The target is a eukaryotic SUI1 domain-containing protein.

Target sequence: MVDIDIQIPSAFDPFAEAKDSGAPGAKEYVHIRIQQRNGKKSLTTVQGLRKEFSYEKILKDLKKEFCCNGNVVQDKELGKVIQLQGDQRKNVSHFLVTAGVVKKDQIKIHGF

Starting antibody Fv, with each chain numbered sequentially: VH: EVTLKESGPALVKPTQTLTLTCTFSGFSISEIFTVAGWIRQPPGKALEWLANIHWNDDKGYNPSLKNRLTISKDTSKNQVVLTMTNMDPVDTATYYCARLGSARFDVWGQGTMVTVSS VL: DIQMTQSPSSLSASVGDRVTITCLASEDIEVGLAWYQQKPGKAPKLLIYALEILKSGVPSRFSGSGSGTDYTLTISSLQPEDFATYYCQQSYSPSFTFGGGTKVEIK

The two are predicted to dock like this:
């Protein structure tokens, strides 16, 4: 099953946690969020990966490992954002940590 | 097809240093997000993780053995190397190398038996 | 340092039996669990990763389940080729600890 028409929802707020981290010495975080969509599967978004990573390679690996649809989209404020169909929050966190992309304490997982 | 092959001495004397090499075929250890590791198994006993090394040269070690282990890569030879110091008869085991894919060991070598005795 | 306690250490079963193997983690490991099958003289073979995902080519009679600290491998109808030792492995922490193994023997 392929759904190539995945879009970032307009009600998406990727900054909910990041707004508290403006102080010197604050950690940069990768944010993993879930968005419920009316009449459609949930959408998982991944934001804040370092720009030197190939988002397309990470997306390809995630889609293969978890058998889900996904996109990389460009957001004016957030930069590149990975979108995955379904609630992939724990799977993405697990992949990113074990592949050595980020450390566990640098990930923020957001609910609902 | 991806394969891994362990090589190194089959017999080591107590107190000596063991060096094992794992050679990858059909896959590059330099590929981004690649992770490789070593696992051992004493005869008739459970698997024990030893160390891993990531594509970006990050390393992890079994805390109980950390002071005795060193893991490294030789990318020009497509190899991962494990060094274990101060070998003891209790370290007699089959030593496996493996590739870690998505936080699991999805490709294993055949293993090499290492015996530690005088 | 996450400890994995596997039970039972061995069991005897007949072809066609439903077999369950339990793995207890010392802390919540979320989806970071894998299961391996090992036959004598052979390297382990991955069966299940990320808690419940079957590796390609693994028969559907194998399934993984659990949450928090309690995890289970189930073989719904044991086949002759399933007599082996099974290991769980946590992948939540980079230490990647294994359980002690469960030997499944023919009855």
């Amino acid at each position: 099953m392929v759904d190539i028409d995945i879009q970032i929802p307009s009600a998406f707020d990727p900054f909910a946690e990041a707004k508290d981290s403006g102080a010197p010495g604050a950690k940069e975080y990768v944010h993993i969020r879930i968005q419920q969509r009316n009449g459609k599967k949930s959408l998982t978004t991944v934001q804040g990966l370092r720009k030197e990573f190939s988002y397309e390679k990470i997306l390809k690996d995630l889609k293969k490992e978890f058998c889900c649809n996904g996109n990389v989209v460009q957001d004016k404020e957030l930069g590149k954002v990975i979108q995955l169909q379904g609630d992939q929050r724990k799977n993405v966190s697990h992949f990113l940590v074990t592949a050595g992309v980020v450390k566990k304490d640098q990930i923020k997982i957001h609910g609902f | 097809e991806v394969t891994l092959k362990e090589s190194g001495p089959a017999l080591v004397k107590p107190t000596q240093t063991l060096t094992l090499t794992c050679t990858f075929s059909g896959f590059s250890i330099s590929e981004i997000f690649t992770v490789a590791g070593w696992i051992r198994q004493p005869p008739g006993k459970a698997l024990e993780w030893l160390a891993n090394i990531h594509w970006n040269d990050d390393k992890g070690y079994n805390p109980s053995l950390k002071n005795r282990l060193t893991i490294s890569k030789d990318t020009s030879k497509n190899q991962v190397v494990l060094t274990m110091t101060n070998m003891d008869p209790v370290d007699t085991a089959t030593y496996y190398c493996a590739r870690l894919g998505s936080a699991r060991f999805d490709v294993w070598g055949q293993g090499t038996m290492v015996t530690v005795s005088s | 340092d996450i400890q994995m306690t596997q039970s039972p250490s061995s069991l005897s079963a007949s072809v066609g039996d439903r077999v369950t193997i339990t793995c207890l983690a010392s802390e919540d490991i979320e989806v970071g669990l894998a299961w391996y099958q090992q036959k004598p003289g052979k390297a382990p073979k991955l069966l299940i990763y990320a808690l419940e995902i079957l590796k390609s080519g693994v028969p559907s009679r194998f399934s993984g389940s659990g949450s928090g600290t309690d995890y289970t491998l189930t073989i719904s109808s044991l086949q002759p080729e399933d007599f082996a030792t099974y290991y769980c492995q946590q992948s939540y922490s980079p230490s990647f600890t294994f359980g002690g193994g469960t030997k499944v023997e023919i009855k």

All structures here, and all calls on whether binding rises, falls or holds, are computed rather than measured.

Round 1 makes heavy Gly60→Tyr/Ala103→Val. Gly60, in CDR-H2, has no stable contact with the target, while Ala103, in CDR-H3, rests against target His94 and Thr98. Taken together, the two mutations are predicted to bind more tightly than the start, and this variant becomes the current lead. Tyr60 hydrogen-bonds to target Lys103, Val103 lies against target His94 and Phe95, and light Ser91 loses its hydrogen bond to His94. The new polar contact or the added hydrophobic bulk could be responsible, and this round cannot separate them.

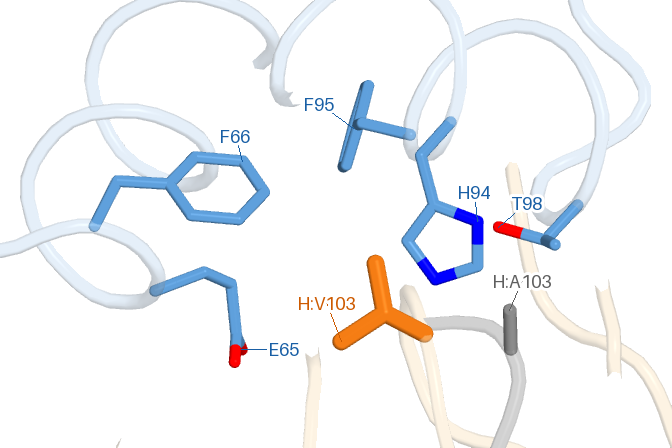
Heavy Ala103→Val beside target His94, Phe95 and Thr98, with the old side chain in gray, the new one in orange and target residues in blue. Each close-up shows one of several predicted models, with close polar atoms joined by dashes; the text counts only contacts that most of the models share.

Round 2 tries heavy Asp58→Lys/Ser102→Arg. Asp58 forms a salt bridge with target Lys103, and Ser102 touches target Glu65 and Phe95 while its backbone hydrogen-bonds to Thr98. Predicted binding is far worse than that of the current lead. No reliable bound structure emerges. Charge repulsion at Lys103 and crowding by the long arginine are both plausible causes.

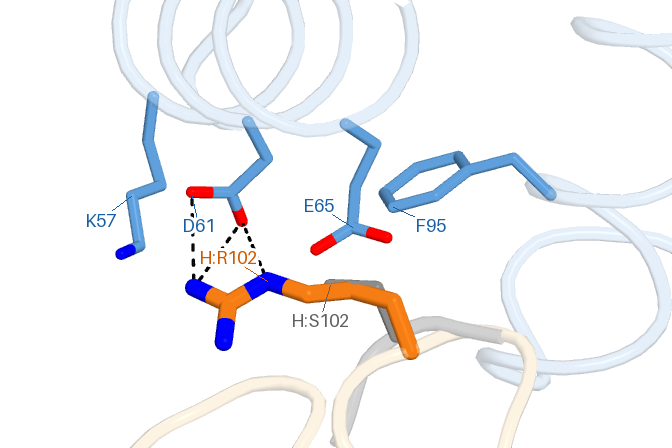
Heavy Ser102→Arg with target Lys57, Asp61, Glu65 and Phe95.

Round 3 is light Glu30→Tyr, at a CDR-L1 position that leans on target Lys90. The variant is predicted to bind the target worse than the current lead. The tyrosine finds no lasting partner, so the mutation probably gives up an acid near a lysine and gets nothing back.

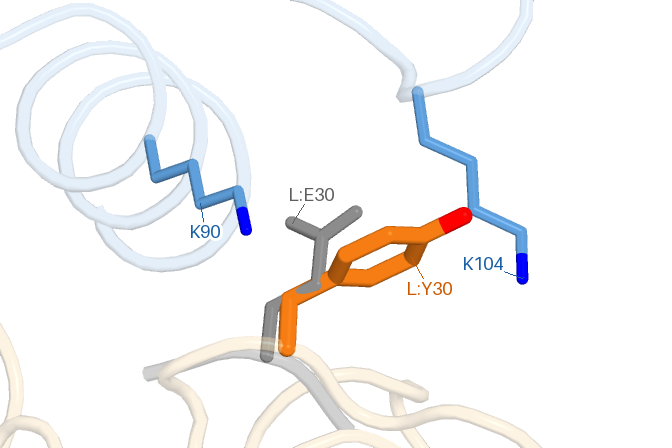
Light Glu30→Tyr with target Lys90 and Lys104.

Round 4 makes heavy Val103→Leu, enlarging the side chain that meets target His94 and Phe95. Against the target, this variant is computed to perform worse than the current lead. Leucine keeps both contacts and also reaches target Glu65 and Phe66, and the light Ser91 hydrogen bond returns. Touching more residues need not mean fitting better, and the compact valine may simply suit this space between helices.

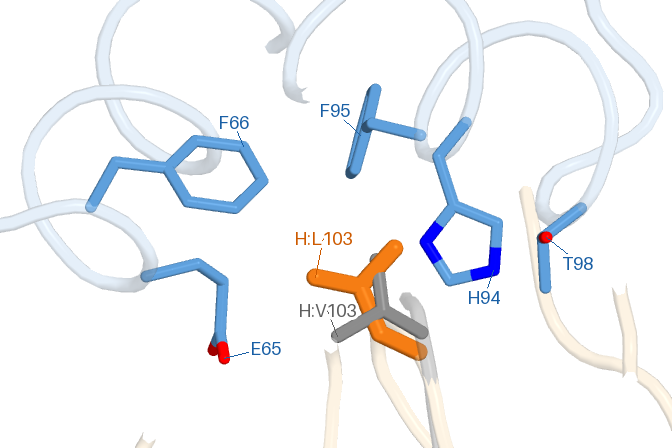
Heavy Val103→Leu among target Glu65, Phe66, His94, Phe95 and Thr98.

Round 5 combines heavy Ile32→Phe/light Glu30→Tyr. Ile32, in CDR-H1, sits against target Phe53, and Glu30 against target Lys90. The binder bearing both is predicted to underperform the current lead by a wide margin, and it cannot be placed on the target with confidence. Tyr30 is already unfavorable alone, and a rigid ring at heavy position 32 may add a steric problem.

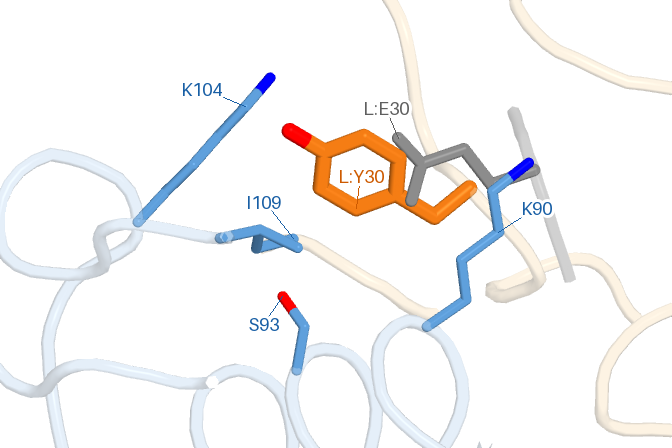
Light Glu30→Tyr with target Lys90, Ser93, Lys104 and Ile109.

Round 6 tests light Tyr49→Val. This framework tyrosine lies against target Glu65 and hydrogen-bonds to both its backbone and its side chain. Taken alone, the mutation is expected to bind less tightly than the current lead. Valine only grazes Glu65, presumably because it is too short and has no hydroxyl. Heavy Val103 picks up a contact with Glu65 and light Ser91 bonds to target His94, but these apparently do not compensate.

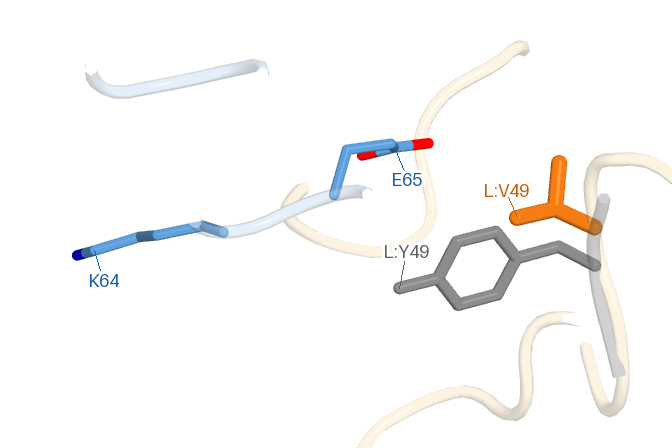
Light Tyr49→Val next to target Lys64 and Glu65.

Round 7 makes light Glu30→Asp, shortening the acid that touches target Lys90. Modelled binding after this mutation is worse than that of the current lead. Aspartate keeps the contact and even forms a salt bridge with Lys90, so the contacts do not explain the loss. Retaining the negative charge is evidently not enough.

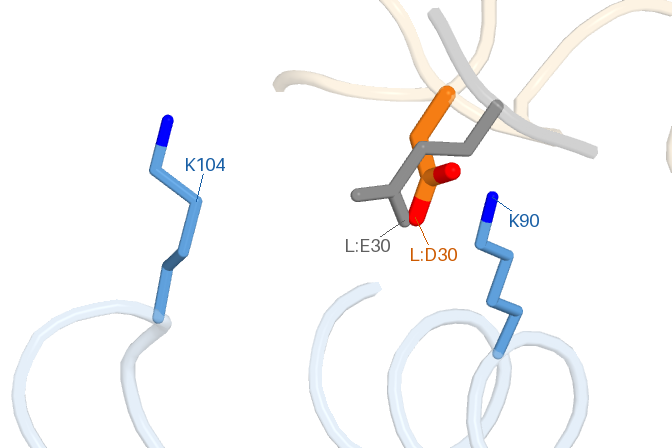
Light Glu30→Asp with target Lys90 and Lys104.

Round 8 is heavy Val103→His, again at the position resting on target His94 and Phe95. The variant is predicted to bind worse than the current lead. Histidine keeps those neighbors and adds packing and a hydrogen bond with target Thr98. The cost of fitting a larger, polar ring beside a phenylalanine may outweigh that bond.

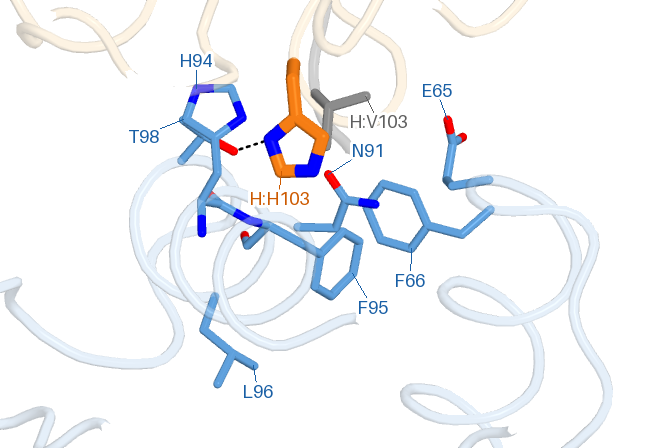
Heavy Val103→His among target Glu65, Phe66, His94, Phe95 and Thr98.

Round 9 pairs heavy Ile32→Met/light Gly32→Thr. The isoleucine contacts target Phe53, and the glycine, in CDR-L1, just brushes target His94. Against the target, the pair is computed to perform far worse than the current lead. There is no trustworthy complex to inspect. Threonine may need room that only glycine leaves, or flexible methionine may pack less well, but neither is tested separately.

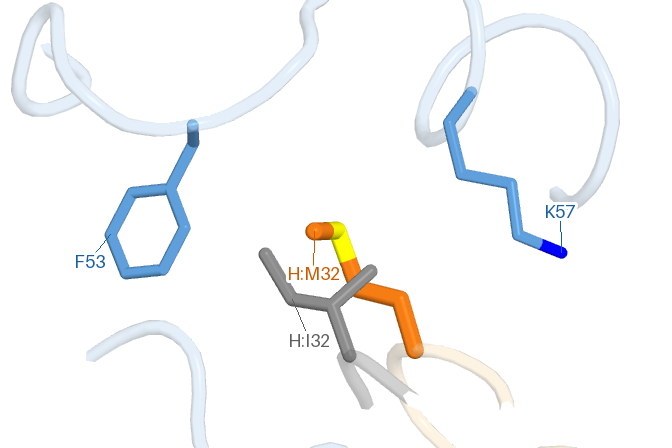
Heavy Ile32→Met with target Phe53 and Lys57.

Round 10 makes heavy Ser102→Gly in CDR-H3. The serine touches target Glu65 and Phe95, and its backbone bonds to target Thr98. The binder bearing glycine is predicted to outperform the current lead and takes its place. The backbone hydrogen bond survives, while the other two contacts go. Since nothing new is touched, the benefit may come from relieving crowding or from a loop shape that glycine adopts more easily.

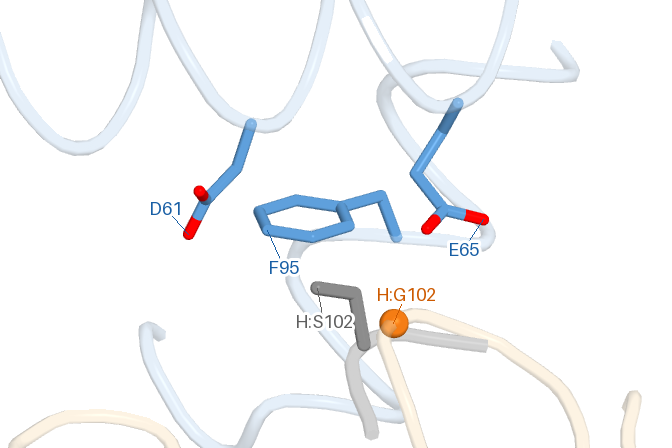
Heavy Ser102→Gly with target Asp61, Glu65 and Phe95.

Round 11 tries heavy Val103→Ala, restoring the starting residue where valine contacts target His94 and Phe95. Taken alone, the reversion is expected to bind less tightly than the current lead. Alanine touches target His94 and Thr98 but leaves Phe95, and heavy Tyr60 loses its bond to target Lys103. This isolates a contribution from valine, which seems to fill the site better than alanine without the bulk of leucine or histidine.

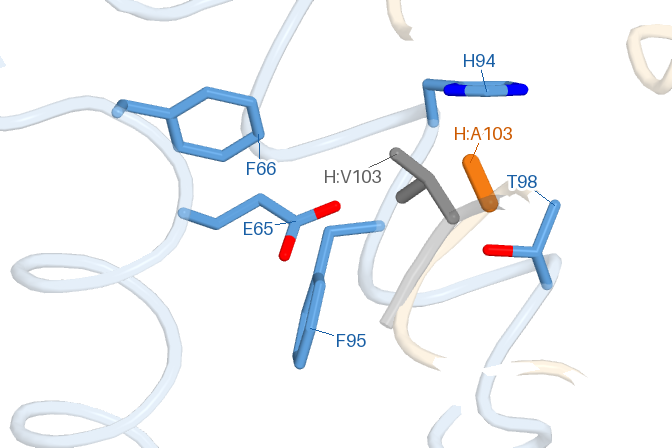
Heavy Val103→Ala beside target His94, Phe95 and Thr98.

Round 12 makes heavy Asp58→Ser/Val103→His, changing the salt-bridge partner of target Lys103 and the residue on target His94 and Phe95. Predicted binding is far worse than that of the current lead. Ser58 holds no steady contact, and His103 only skims target Glu65 and Phe95. Heavy Tyr60 also lets go of target Lys103, and heavy Leu100 of target Thr98. Losing the charge pair probably compounds the penalty already seen for histidine.

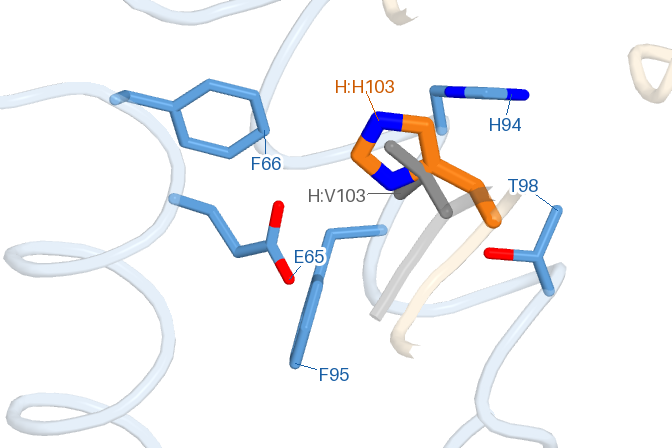
Heavy Val103→His with target Glu65, Phe66, His94, Phe95 and Thr98.

Round 13 is heavy Val35→Trp/Val103→Asn. Val35, in CDR-H1, meets target Ala99, and Val103 meets target His94 and Phe95. The variant is predicted to bind far worse than the current lead, and its position on the target is uncertain. Tryptophan may be too large for a close approach to Ala99, and asparagine too polar for Phe95, though the blame cannot be divided.

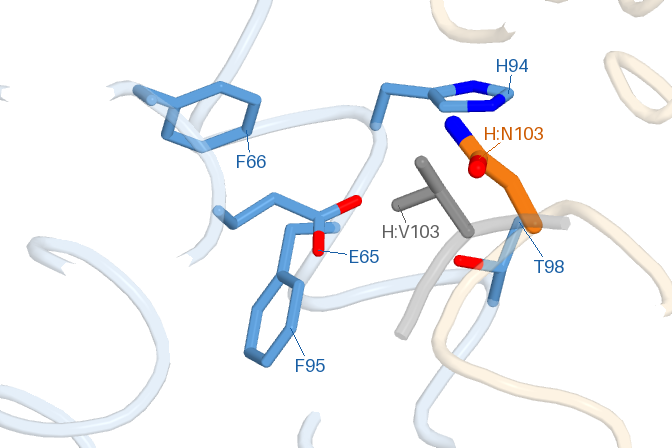
Heavy Val103→Asn among target Glu65, Phe66, His94, Phe95 and Thr98.

Round 14 tests light Tyr92→Trp, where the CDR-L3 ring lies along target Lys104. Against the target, this variant is computed to perform worse than the current lead. Tryptophan keeps Lys104 and adds target His94, heavy Glu31 gains a salt bridge to target Lys57, and light Ser91 bonds to His94. These gains offer no explanation for the decline, although the larger ring may fit awkwardly.

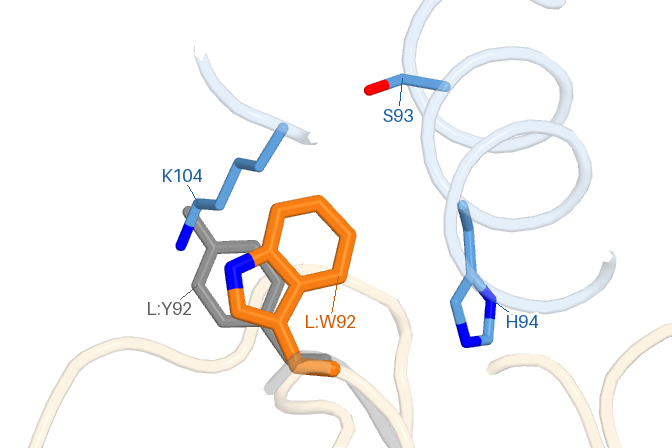
Light Tyr92→Trp with target Ser93, His94 and Lys104.

Round 15 combines light Glu30→Ala/Tyr49→Phe. Glu30 touches target Lys90, while Tyr49 lies against target Glu65 and bonds to its backbone. The binder bearing both is predicted to fall far short of the current lead. No dependable binding orientation is found. Each mutation removes a polar group from a contact residue, and the two losses may add up.

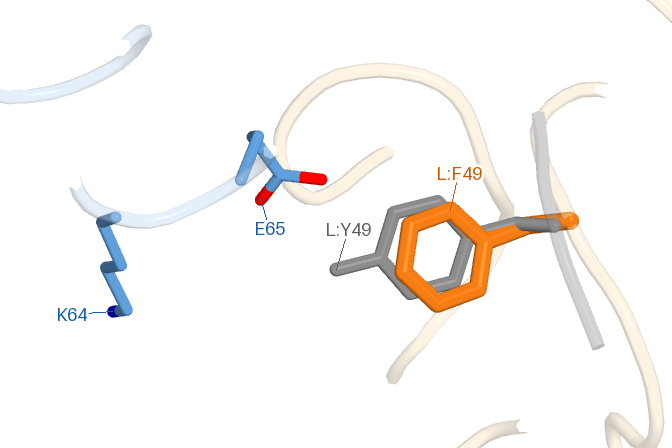
Light Tyr49→Phe next to target Lys64 and Glu65.

Round 16 makes heavy Leu100→Asn/light Ser91→Arg. Leu100, in CDR-H3, rests on target Thr98, and Ser91, in CDR-L3, has only glancing contact with target His94 and Thr98. Taken together, the mutations are expected to bind much less tightly than the current lead. Asn100 scarcely reaches Thr98, and Arg91 engages no more than serine does. Lost hydrophobic packing and a bulky charge without a partner are both reasonable suspects.

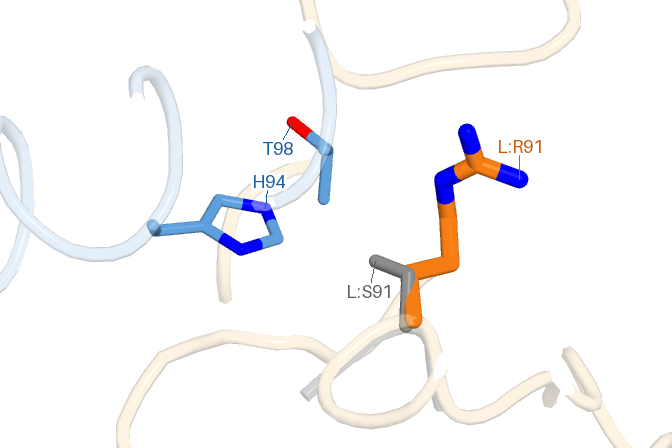
Light Ser91→Arg with target His94 and Thr98.

Round 17 takes light Tyr49→Phe by itself, removing the hydroxyl from the residue that contacts target Glu65 and bonds to its backbone. Modelled binding is worse than that of the current lead. The ring still lies against Glu65, but the hydrogen bond is gone. Together with the valine result, this suggests that the hydroxyl matters. The steeper drop in round 15 implies that light Glu30→Ala carries a cost there too.

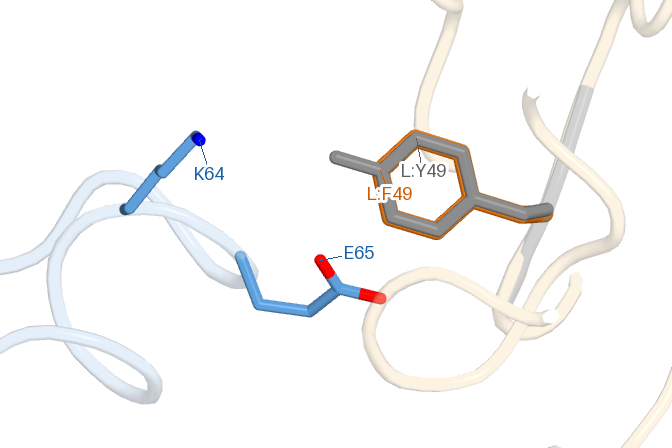
Light Tyr49→Phe with target Lys64 and Glu65.

Round 18 is heavy Arg104→Ser, at a CDR-H3 residue that forms a salt bridge with target Glu65. The variant is predicted to bind the target better and becomes the current lead. Serine has no steady target contact, but heavy Val103 now also reaches target Thr98, and light Ser91 bonds to target His94. The smaller residue may let the loop settle more comfortably, which could be worth more than the salt bridge.

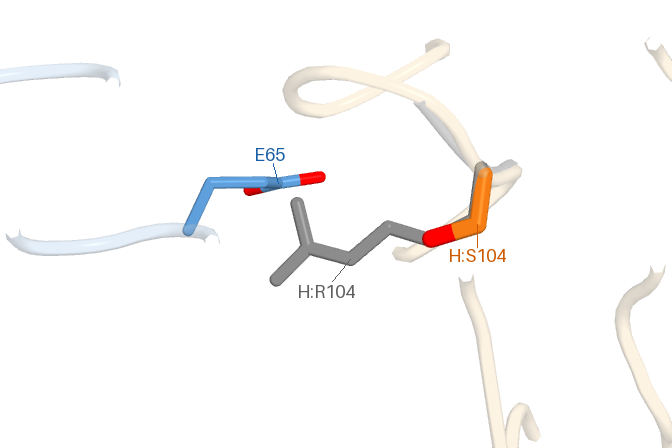
Heavy Arg104→Ser with target Glu65.

The best design overall is the one from round 18, carrying heavy Gly60→Tyr/Ser102→Gly/Ala103→Val/Arg104→Ser and an unchanged light chain. It is predicted to bind far better than the start, and its interface is modelled with confidence.

Final sequence: VH: EVTLKESGPALVKPTQTLTLTCTFSGFSISEIFTVAGWIRQPPGKALEWLANIHWNDDKYYNPSLKNRLTISKDTSKNQVVLTMTNMDPVDTATYYCARLGGVSFDVWGQGTMVTVSS VL: DIQMTQSPSSLSASVGDRVTITCLASEDIEVGLAWYQQKPGKAPKLLIYALEILKSGVPSRFSGSGSGTDYTLTISSLQPEDFATYYCQQSYSPSFTFGGGTKVEIK

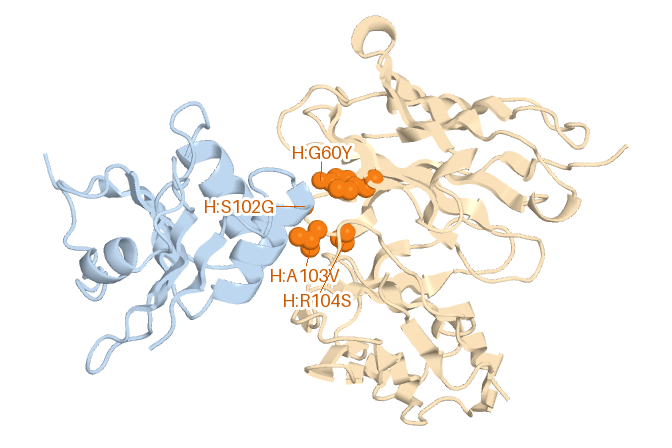
The whole final complex, with the target in pale blue, the binder in pale orange and the side chains that differ from the start as orange spheres.

For this target, the predictions favor compact side chains in CDR-H3, against the helical surface formed by target Glu65, His94, Phe95 and Thr98. Heavy position 103 does best with valine, ahead of alanine, leucine and histidine. On either side of it, glycine is preferred to serine at 102, and serine to arginine at 104. In the light chain, single mutations support keeping Tyr49 with its hydroxyl for the target Glu65 backbone, Glu30 at its full length beside target Lys90, and Tyr92 along target Lys104.

The rest of the modelled interface is largely hydrophobic. Heavy Ile32, Phe33 and Trp55 gather around target Phe53, heavy Val35 and Leu100 cover target Ala99 and Thr98, light Val31 meets target Lys90 and His94, and light Ile53 meets target Phe66. Heavy Asp58 and Tyr60 give target Lys103 an acid and a hydrogen-bond partner. These are sensible to keep, though none is tested by a single mutation.

The predictions argue against enlarging residues that already fit, putting polar side chains at heavy position 103, and stripping polar groups from the light-chain contacts. Avoid judging a mutation by its added bonds alone: the bond from light Ser91 to target His94 appears in both higher- and lower-ranked variants, and predicted binding falls with a salt bridge gained at light position 30 yet rises with one lost at heavy position 104.